# Antibody replacements against a Kushneria DUF3253 protein

The target is a DUF3253 domain-containing protein from Kushneria: MSDVSEHAIADTLMALAHRRGRDKSFCPSEAARTLFDESHWREHMADVRQVAADLARQGRLDMLSRGSLLSPDVAHSGPIRLRLC

The starting antibody Fv, numbered sequentially along each chain: VH: EVQLQESGPSLVKPSQTLSLTCSVTGDSIRYAKWSWIRKFPGNKLEYMGYIYDEGYSEYHPSLKSRISITRDTSKNQYYLQLNSVTTEDTATYYCASGILDVWGAGTTVTVSS VL: DIVLTQSPATLSVTPGDSVSLSCRASQSSDKRLHWYQQKSHESPRLLIKYVNDRASGIPSRFSGSGSGTDFTLSINSVETEDFGMYFCQQRHGSTVTFGGGTKLEIK

The two are predicted to dock like this:
Amino acid sequence: MSDVSEHAIADTLMALAHRRGRDKSFCPSEAARTLFDESHWREHMADVRQVAADLARQGRLDMLSRGSLLSPDVAHSGPIRLRLC
Amino acid sequence: EVQLQESGPSLVKPSQTLSLTCSVTGDSIRYAKWSWIRKFPGNKLEYMGYIYDEGYSEYHPSLKSRISITRDTSKNQYYLQLNSVTTEDTATYYCASGILDVWGAGTTVTVSS
Amino acid sequence: DIVLTQSPATLSVTPGDSVSLSCRASQSSDKRLHWYQQKSHESPRLLIKYVNDRASGIPSRFSGSGSGTDFTLSINSVETEDFGMYFCQQRHGSTVTFGGGTKLEIK
């Protein structure tokens, strides 16, 4: 993670995670909607999911599918939620 | 490639403060979770705590009153301070990152008069 | 309190044998169960993360399985470099705990 926009995504994801606490999950789109304008945030979802996976590799976030914890290094194509690790 | 290396005294007297440094190369410590773990004689591992860039830290409950983990991003180092040590704090101390996937080589600290 | 109980404490085998190491958690880890190897005079090495996801560079003879509170590390055809200590590790909430370890030794 080496550019400013990735760091901004990471900061936003972690701020959301800390606001929700370990008991609640949130959707990655909340970070995208915070950082990007109403008409363009969907275009950044791949970047947000990649940064979320990087945070999970760093031990800072959980990635979840249907309530079950995912490894960030195993491919998953469905919806995910995030939670403070 | 990320590498971690512990440094500090190998001998500390009871009631003193143990201070260790973890030097990190190959990535910035600003954006990851940075942990301290120790291994006692007899091969028992204990997770001591962590720090990361949002100013968040958490410590093992038995250590909370005497442990501090801090960092200096300009030096790419993070630190362990353990106050009021006893002989029961004799251990090999490791720094580690992330989900404990990268570990330093370890440094053995003996607490003895 | 969160406790990880590893069994057996010591496992003596001949190279070529296949073995299973057990880790039982006092509380469910929801797949946040990792396995580490520590050889003499080395630092711990991550083998398996998230129950069954082999870490980078780990030989395929290592595999993990289990769910809930019961987890297994399997080594298919033990090699001489595999002897050493094996630890499981769980995070439950903010608490990180290691098991007491299994020593894998040559018979």

All structures and binding outcomes here are computed, and none has been tested experimentally.

## Heavy-chain Tyr52Trp / light-chain Asp30Phe

Heavy-chain Tyr52 lies against target Met14 and Arg60 and hydrogen-bonds to His18, while light-chain Asp30 grazes target Gly67, Leu69 and Arg83. With both enlarged, the mutant is expected to be a far weaker binder. It has no reliable pose, and either bulky ring could be responsible.

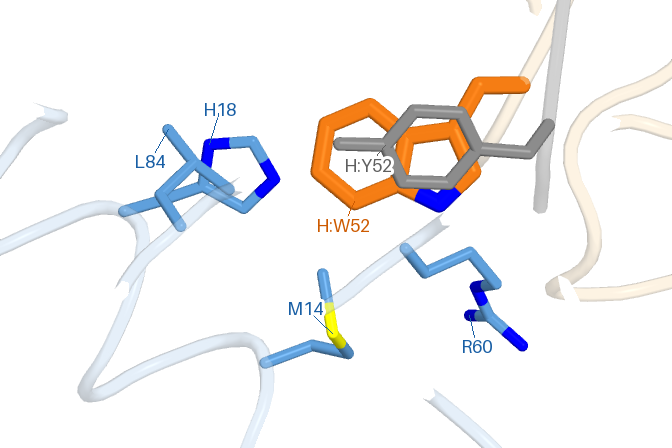
Heavy-chain Tyr52Trp overlaid on the parent pose near target Met14, His18 and Arg60, with the old side chain gray, the new one orange and target residues blue. Throughout, dashed lines are the polar contacts of just the one model drawn; the text follows the consensus of the predictions, so the two can differ.

## Heavy-chain Tyr56Ile / light-chain Asp53Asn

Heavy-chain Tyr56 rests on target His18. Light-chain Asp53 hydrogen-bonds to target Ser71 and touches Val74, close to the like-charged Asp73. Computed binding goes down sharply, leaving the pose uncertain. Losing the ring, the carboxylate or both may outweigh any relief from repulsion.

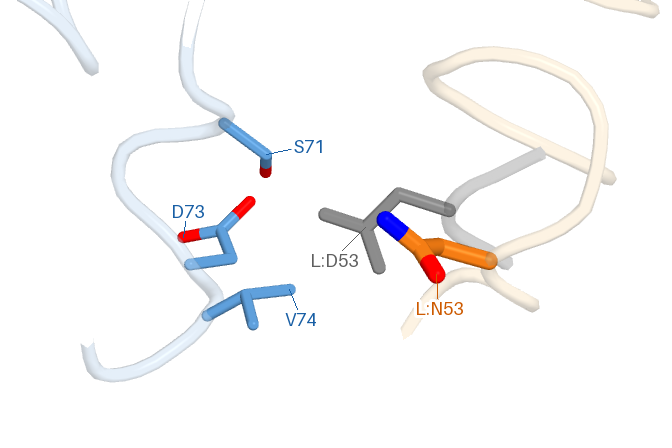
Light-chain Asp53Asn near target Ser71, Asp73 and Val74.

## Light-chain Ser29Ile

Ser29, in CDR-L1, makes no lasting contact with the target. The mutant is a much poorer predicted binder, without a dependable pose. Contacts do not explain this, though a branched side chain might distort the loop.

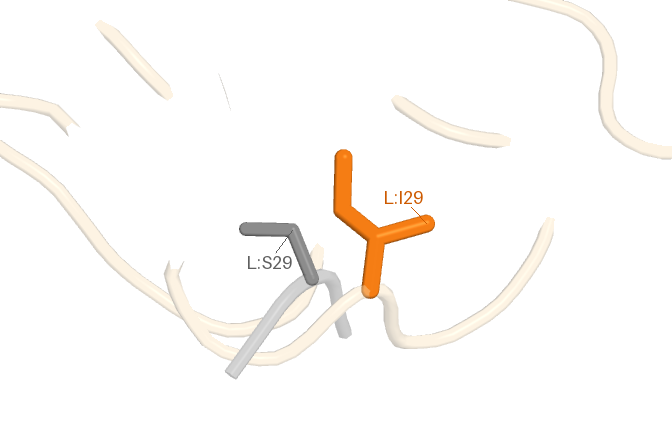
Light-chain Ser29Ile, with no target residue close enough to show.

## Light-chain Asp30Leu

Asp30, which skims target Gly67, Leu69 and Arg83, now changes alone. Leucine is expected to reduce affinity greatly, and no convincing pose emerges. Together with the phenylalanine mutant, this suggests that the position suits a small polar group better than a hydrophobic one.

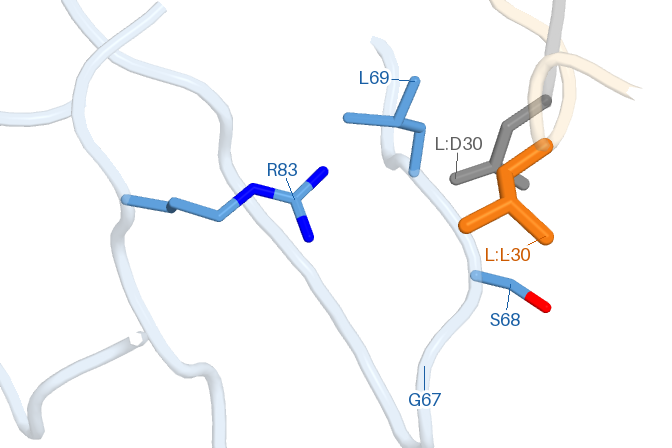
Light-chain Asp30Leu beside target Gly67, Ser68, Leu69 and Arg83.

## Light-chain Asp53Thr

This replacement puts a hydroxyl where the carboxylate meets target Ser71 and Val74. Computed binding drops steeply, and the model cannot place the antibody with confidence. Threonine and asparagine can both form hydrogen bonds, so the acidic group itself may matter.

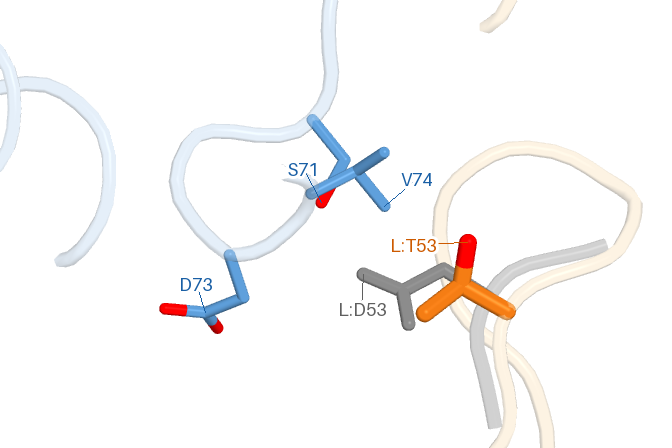
Light-chain Asp53Thr overlaid on the parent pose near target Ser71, Asp73 and Val74.

## Light-chain Arg32Gly

Arg32 forms a salt bridge with target Asp62 and leans on Leu69, near the positive Arg83. The glycine mutant is expected to be a stronger binder and becomes the parent sequence.

Gly32 only brushes target Leu69, but light-chain Arg91 takes over the bridge to Asp62, and light-chain Tyr50 reaches target Leu70. Removing the long side chain may let these neighbors settle closer. There are costs: light-chain Lys31 now sits near target Arg83, heavy-chain Tyr31 loses its hydrogen bonds to target His7 and Arg60, and heavy-chain Tyr52 slips off Arg60.

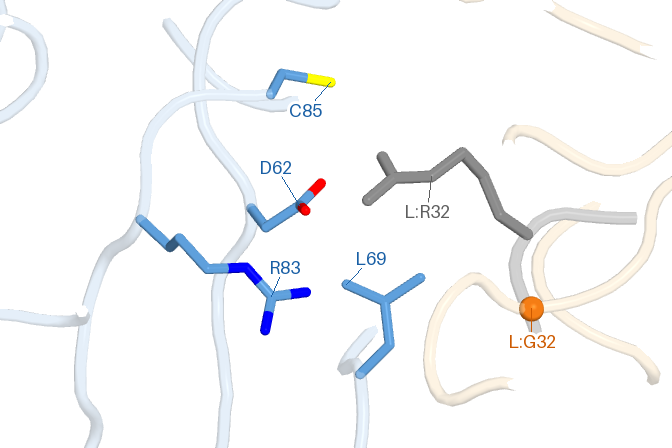
Light-chain Arg32Gly near target Asp62, Leu69, Arg83 and Cys85.

## Light-chain Tyr50Arg / Arg91Lys

Tyr50 covers the target loop from Leu69 to Pro72, and Arg91 pairs with target Asp62. This mutant is a far poorer predicted binder, with no trustworthy pose. Arginine may fit the loop less well than an aromatic ring, and lysine may pair less well with Asp62, but the effects cannot be separated.

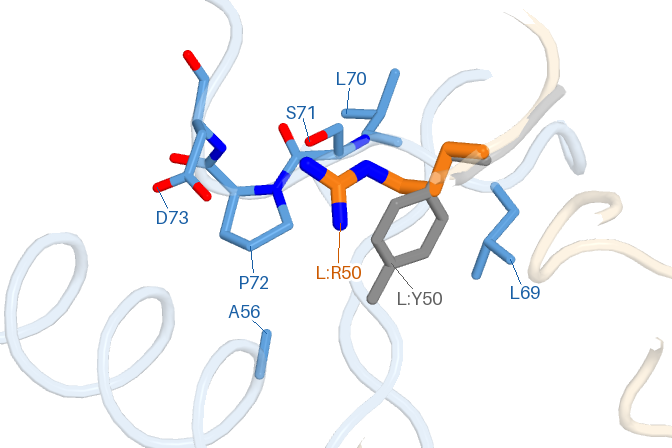
Light-chain Tyr50Arg overlaid on the parent pose beside target Leu69 through Asp73.

## Heavy-chain Trp34Leu / light-chain Val51Ala

Neither residue steadily touches the target. Shrinking both is expected to enhance affinity, and the pair joins the parent sequence.

The new side chains also stay out of contact. Heavy-chain Tyr31 regains its backbone hydrogen bond to target Arg60, while heavy-chain Ala32 and Lys33 lose contact with target Gln58. A shift in the loops is plausible, though neither replacement can be credited alone.

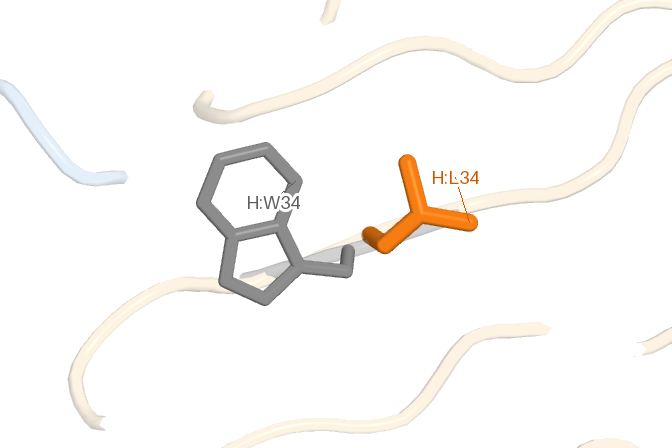
Heavy-chain Trp34Leu, with no target residue within drawing range.

## Light-chain Ser94Gly / Thr95Arg

In CDR-L3, Ser94 just reaches target Arg22, and Thr95 has no regular partner on the target. Computed binding goes up, so both replacements are carried forward. The contacts are essentially unchanged and leave the gain unexplained.

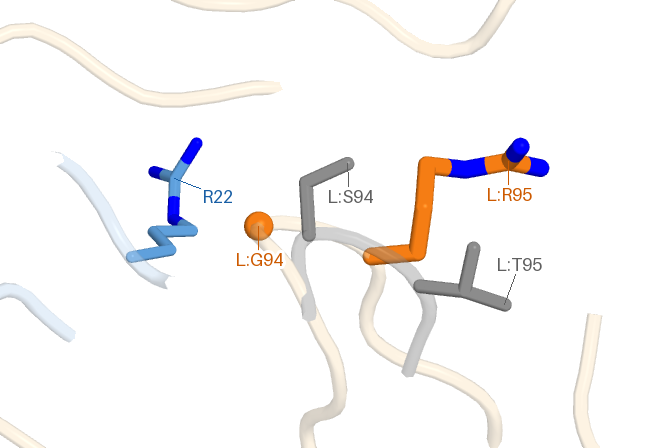
Light-chain Ser94Gly / Thr95Arg near target Arg22.

## Light-chain Asn52Ser / Asp53Glu

Asn52 has no steady target contact, whereas Asp53 engages target Ser71 and Val74. The mutant is expected to bind about as well as the parent sequence, which is retained.

Glu53 keeps the Ser71 hydrogen bond but gives up the packing, and light-chain Lys49 no longer rests against target Asp73. With the asparagine and threonine results, this suggests that a carboxylate matters more at position 53 than exact length.

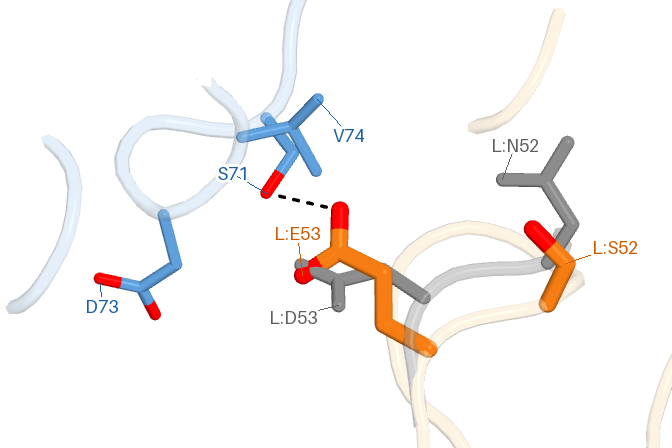
Light-chain Asn52Ser / Asp53Glu near target Ser71, Asp73 and Val74.

## Light-chain Asn52Ser

Here the noncontacting Asn52 is replaced alone. Computed binding holds level, and the parent sequence stays. Serine also makes no lasting contact, so either small polar residue seems acceptable.

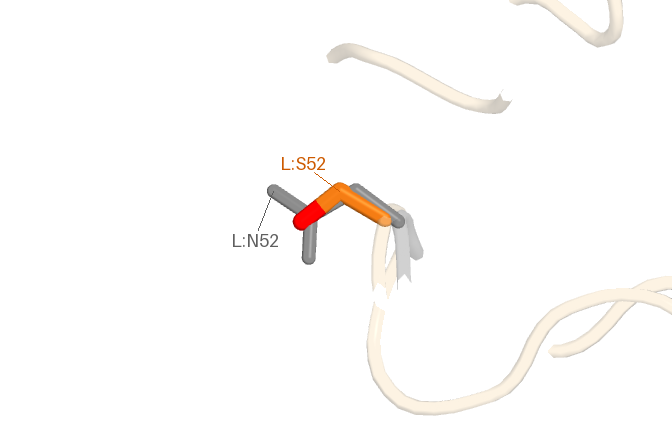
Light-chain Asn52Ser, with no target residue near enough to draw.

## Heavy-chain Ser57Thr

Ser57 sits between CDR-H2 residues that contact the target but does not engage it itself. Predicted affinity hardly moves, and the replacement is not kept. Threonine likewise stays clear, so its extra methyl group probably has little to affect.

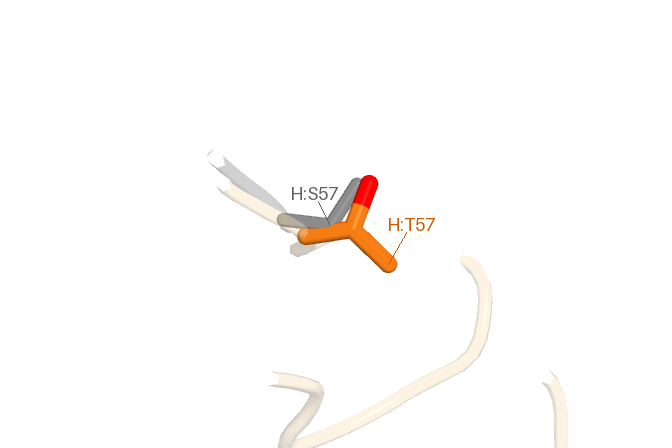
Heavy-chain Ser57Thr, with no target residue in range.

## Heavy-chain Lys33Phe / Tyr52Asp

Lys33 hydrogen-bonds to the backbone of target Gly59 and lies along Gly59 and Arg60. Tyr52 hydrogen-bonds to target His18 and again touches Arg60. The mutant is expected to be a much weaker binder, and its pose is unresolved. Phenylalanine's side chain cannot donate a hydrogen bond, and aspartate lacks tyrosine's reach, so either could be at fault.

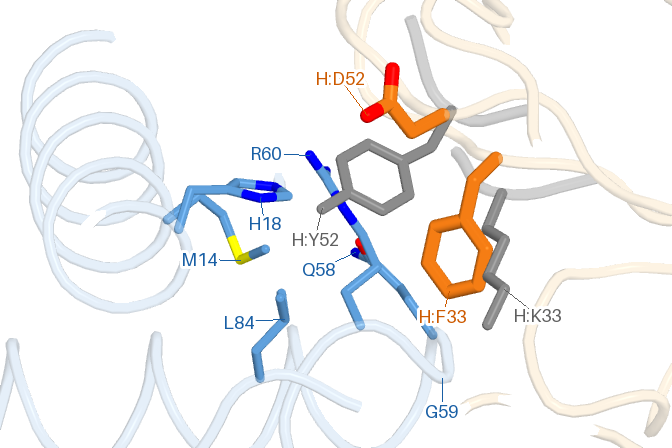
Heavy-chain Lys33Phe / Tyr52Asp overlaid on the parent pose near target His18, Gly59 and Arg60.

## Light-chain Gly32Leu / Arg91His

Gly32 lightly touches target Leu69, while Arg91 bridges to target Asp62 and rests on Cys85. Computed binding goes down heavily, with no credible pose. Histidine is shorter and mostly neutral, making it an unlikely substitute in the salt bridge, and leucine may crowd the space glycine leaves open.

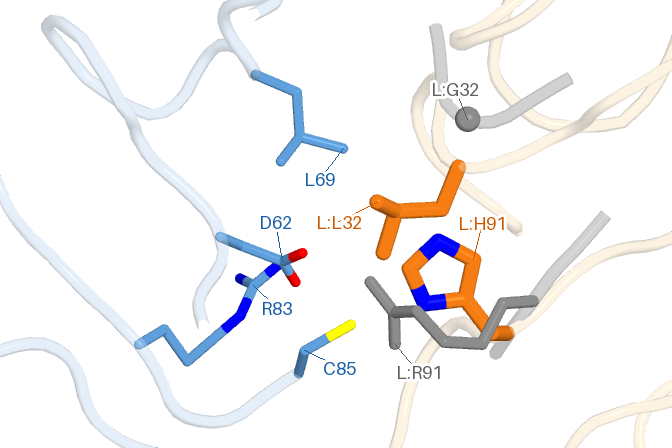
Light-chain Gly32Leu / Arg91His near target Asp62, Leu69, Arg83 and Cys85.

## Heavy-chain Tyr31Arg / Glu58Asn

Tyr31 lies on target His7 and hydrogen-bonds through the backbone to Arg60. Glu58 forms a salt bridge with target Arg22. Together the replacements are expected to reduce affinity.

Arg31 keeps the backbone bond and pairs with target Asp11, but leaves His7 and brings positive charge near Arg60. Asn58 only grazes target Arg22, and heavy-chain Tyr52 loses its bond to target His18. These losses apparently outweigh the gains, which include restored contacts with target Gln58 and a bridge from heavy-chain Glu54 to target Arg60.

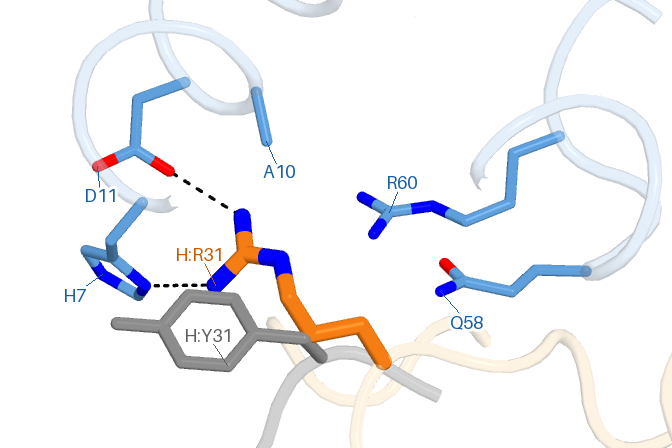
Heavy-chain Tyr31Arg near target His7, Asp11, Gln58 and Arg60.

## Light-chain Gly32Arg / Ala51Val

These replacements restore the starting residues at Gly32, which skims target Leu69, and Ala51, which has no steady target contact. The result is a poorer predicted binder.

Arg32 again bridges to target Asp62 and leans on Leu69, close to Arg83. Light-chain Asp30 loses the packing and backbone hydrogen bond it has by now formed with target Leu69, and light-chain Arg91 approaches the like-charged target Arg22. This fits the idea that bulk at position 32 displaces its neighbors, although Val51 may contribute.

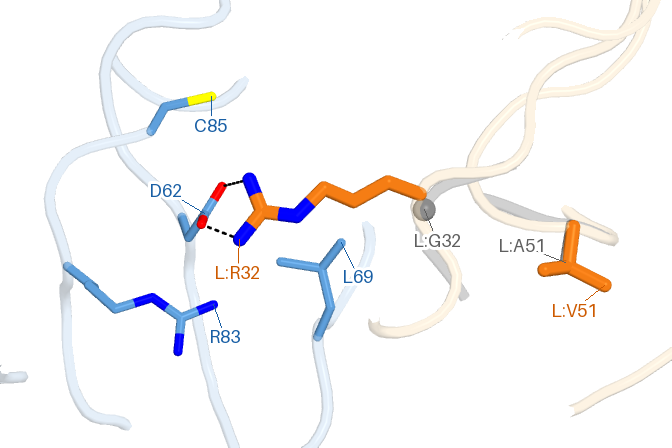
Light-chain Gly32Arg / Ala51Val near target Asp62, Leu69, Arg83 and Cys85.

## Light-chain Tyr50Leu

In the parent sequence, Tyr50 spans target Leu70, Ser71 and Pro72. With leucine, computed binding falls a long way.

Leu50 touches target Leu69 and Ser71 but misses Leu70 and Pro72. Light-chain Asp30 and Asp53 also lose their packing against target Leu69 and Val74, respectively. Consistent with the arginine mutant, this loop seems to need a broad, flat ring.

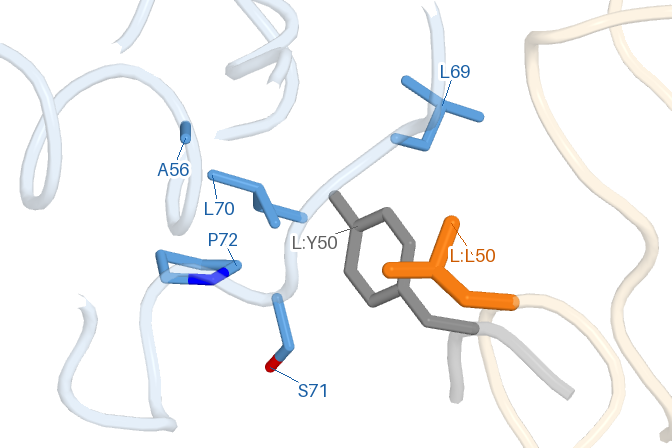
Light-chain Tyr50Leu beside target Ala56 and Leu69 through Pro72.

## The best design

The best design combines heavy-chain Trp34Leu with light-chain Arg32Gly / Val51Ala / Ser94Gly / Thr95Arg. It is expected to be a far stronger binder than the starting antibody, and its interface is modelled with confidence.

Its sequence is: VH: EVQLQESGPSLVKPSQTLSLTCSVTGDSIRYAKLSWIRKFPGNKLEYMGYIYDEGYSEYHPSLKSRISITRDTSKNQYYLQLNSVTTEDTATYYCASGILDVWGAGTTVTVSS VL: DIVLTQSPATLSVTPGDSVSLSCRASQSSDKGLHWYQQKSHESPRLLIKYANDRASGIPSRFSGSGSGTDFTLSINSVETEDFGMYFCQQRHGGRVTFGGGTKLEIK

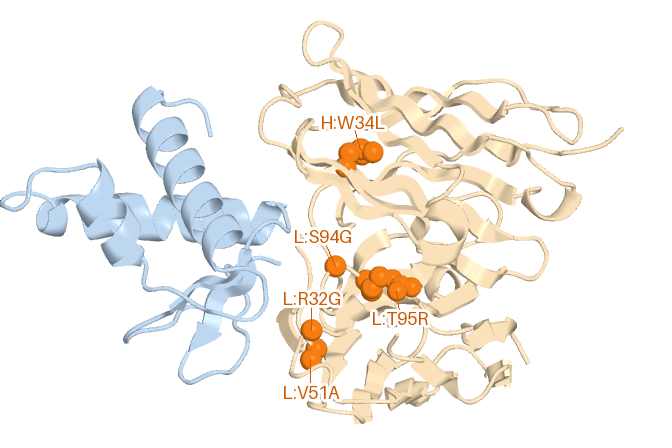
The final complex, with the target pale blue, the antibody pale orange and side chains that differ from the start as orange spheres.

## What this target wants from a binder

On the light chain, the predictions favor an aromatic Tyr50 across target Leu70 to Pro72, a carboxylate at position 53 for target Ser71, and a small polar Asp30 beside target Leu69. Lys49 pairs with target Asp73. Target Asp62 appears best served by Arg91, with glycine leaving room at position 32.

On the heavy chain, the favored design sets Tyr31 against target His7, Tyr52 and Tyr56 against target His18, and Lys33 against the target's Gly59 backbone. Glu58 and Tyr50 hold target Arg22. The evidence for individual residues is thinner here, because those that were changed always changed alongside another.

The predictions argue against large hydrophobic residues at light-chain positions 29 and 30, bulk at 32, a nonaromatic residue at 50 and a neutral one at 53. They favor keeping the main contacts intact and adjusting the residues around them, mostly toward smaller side chains.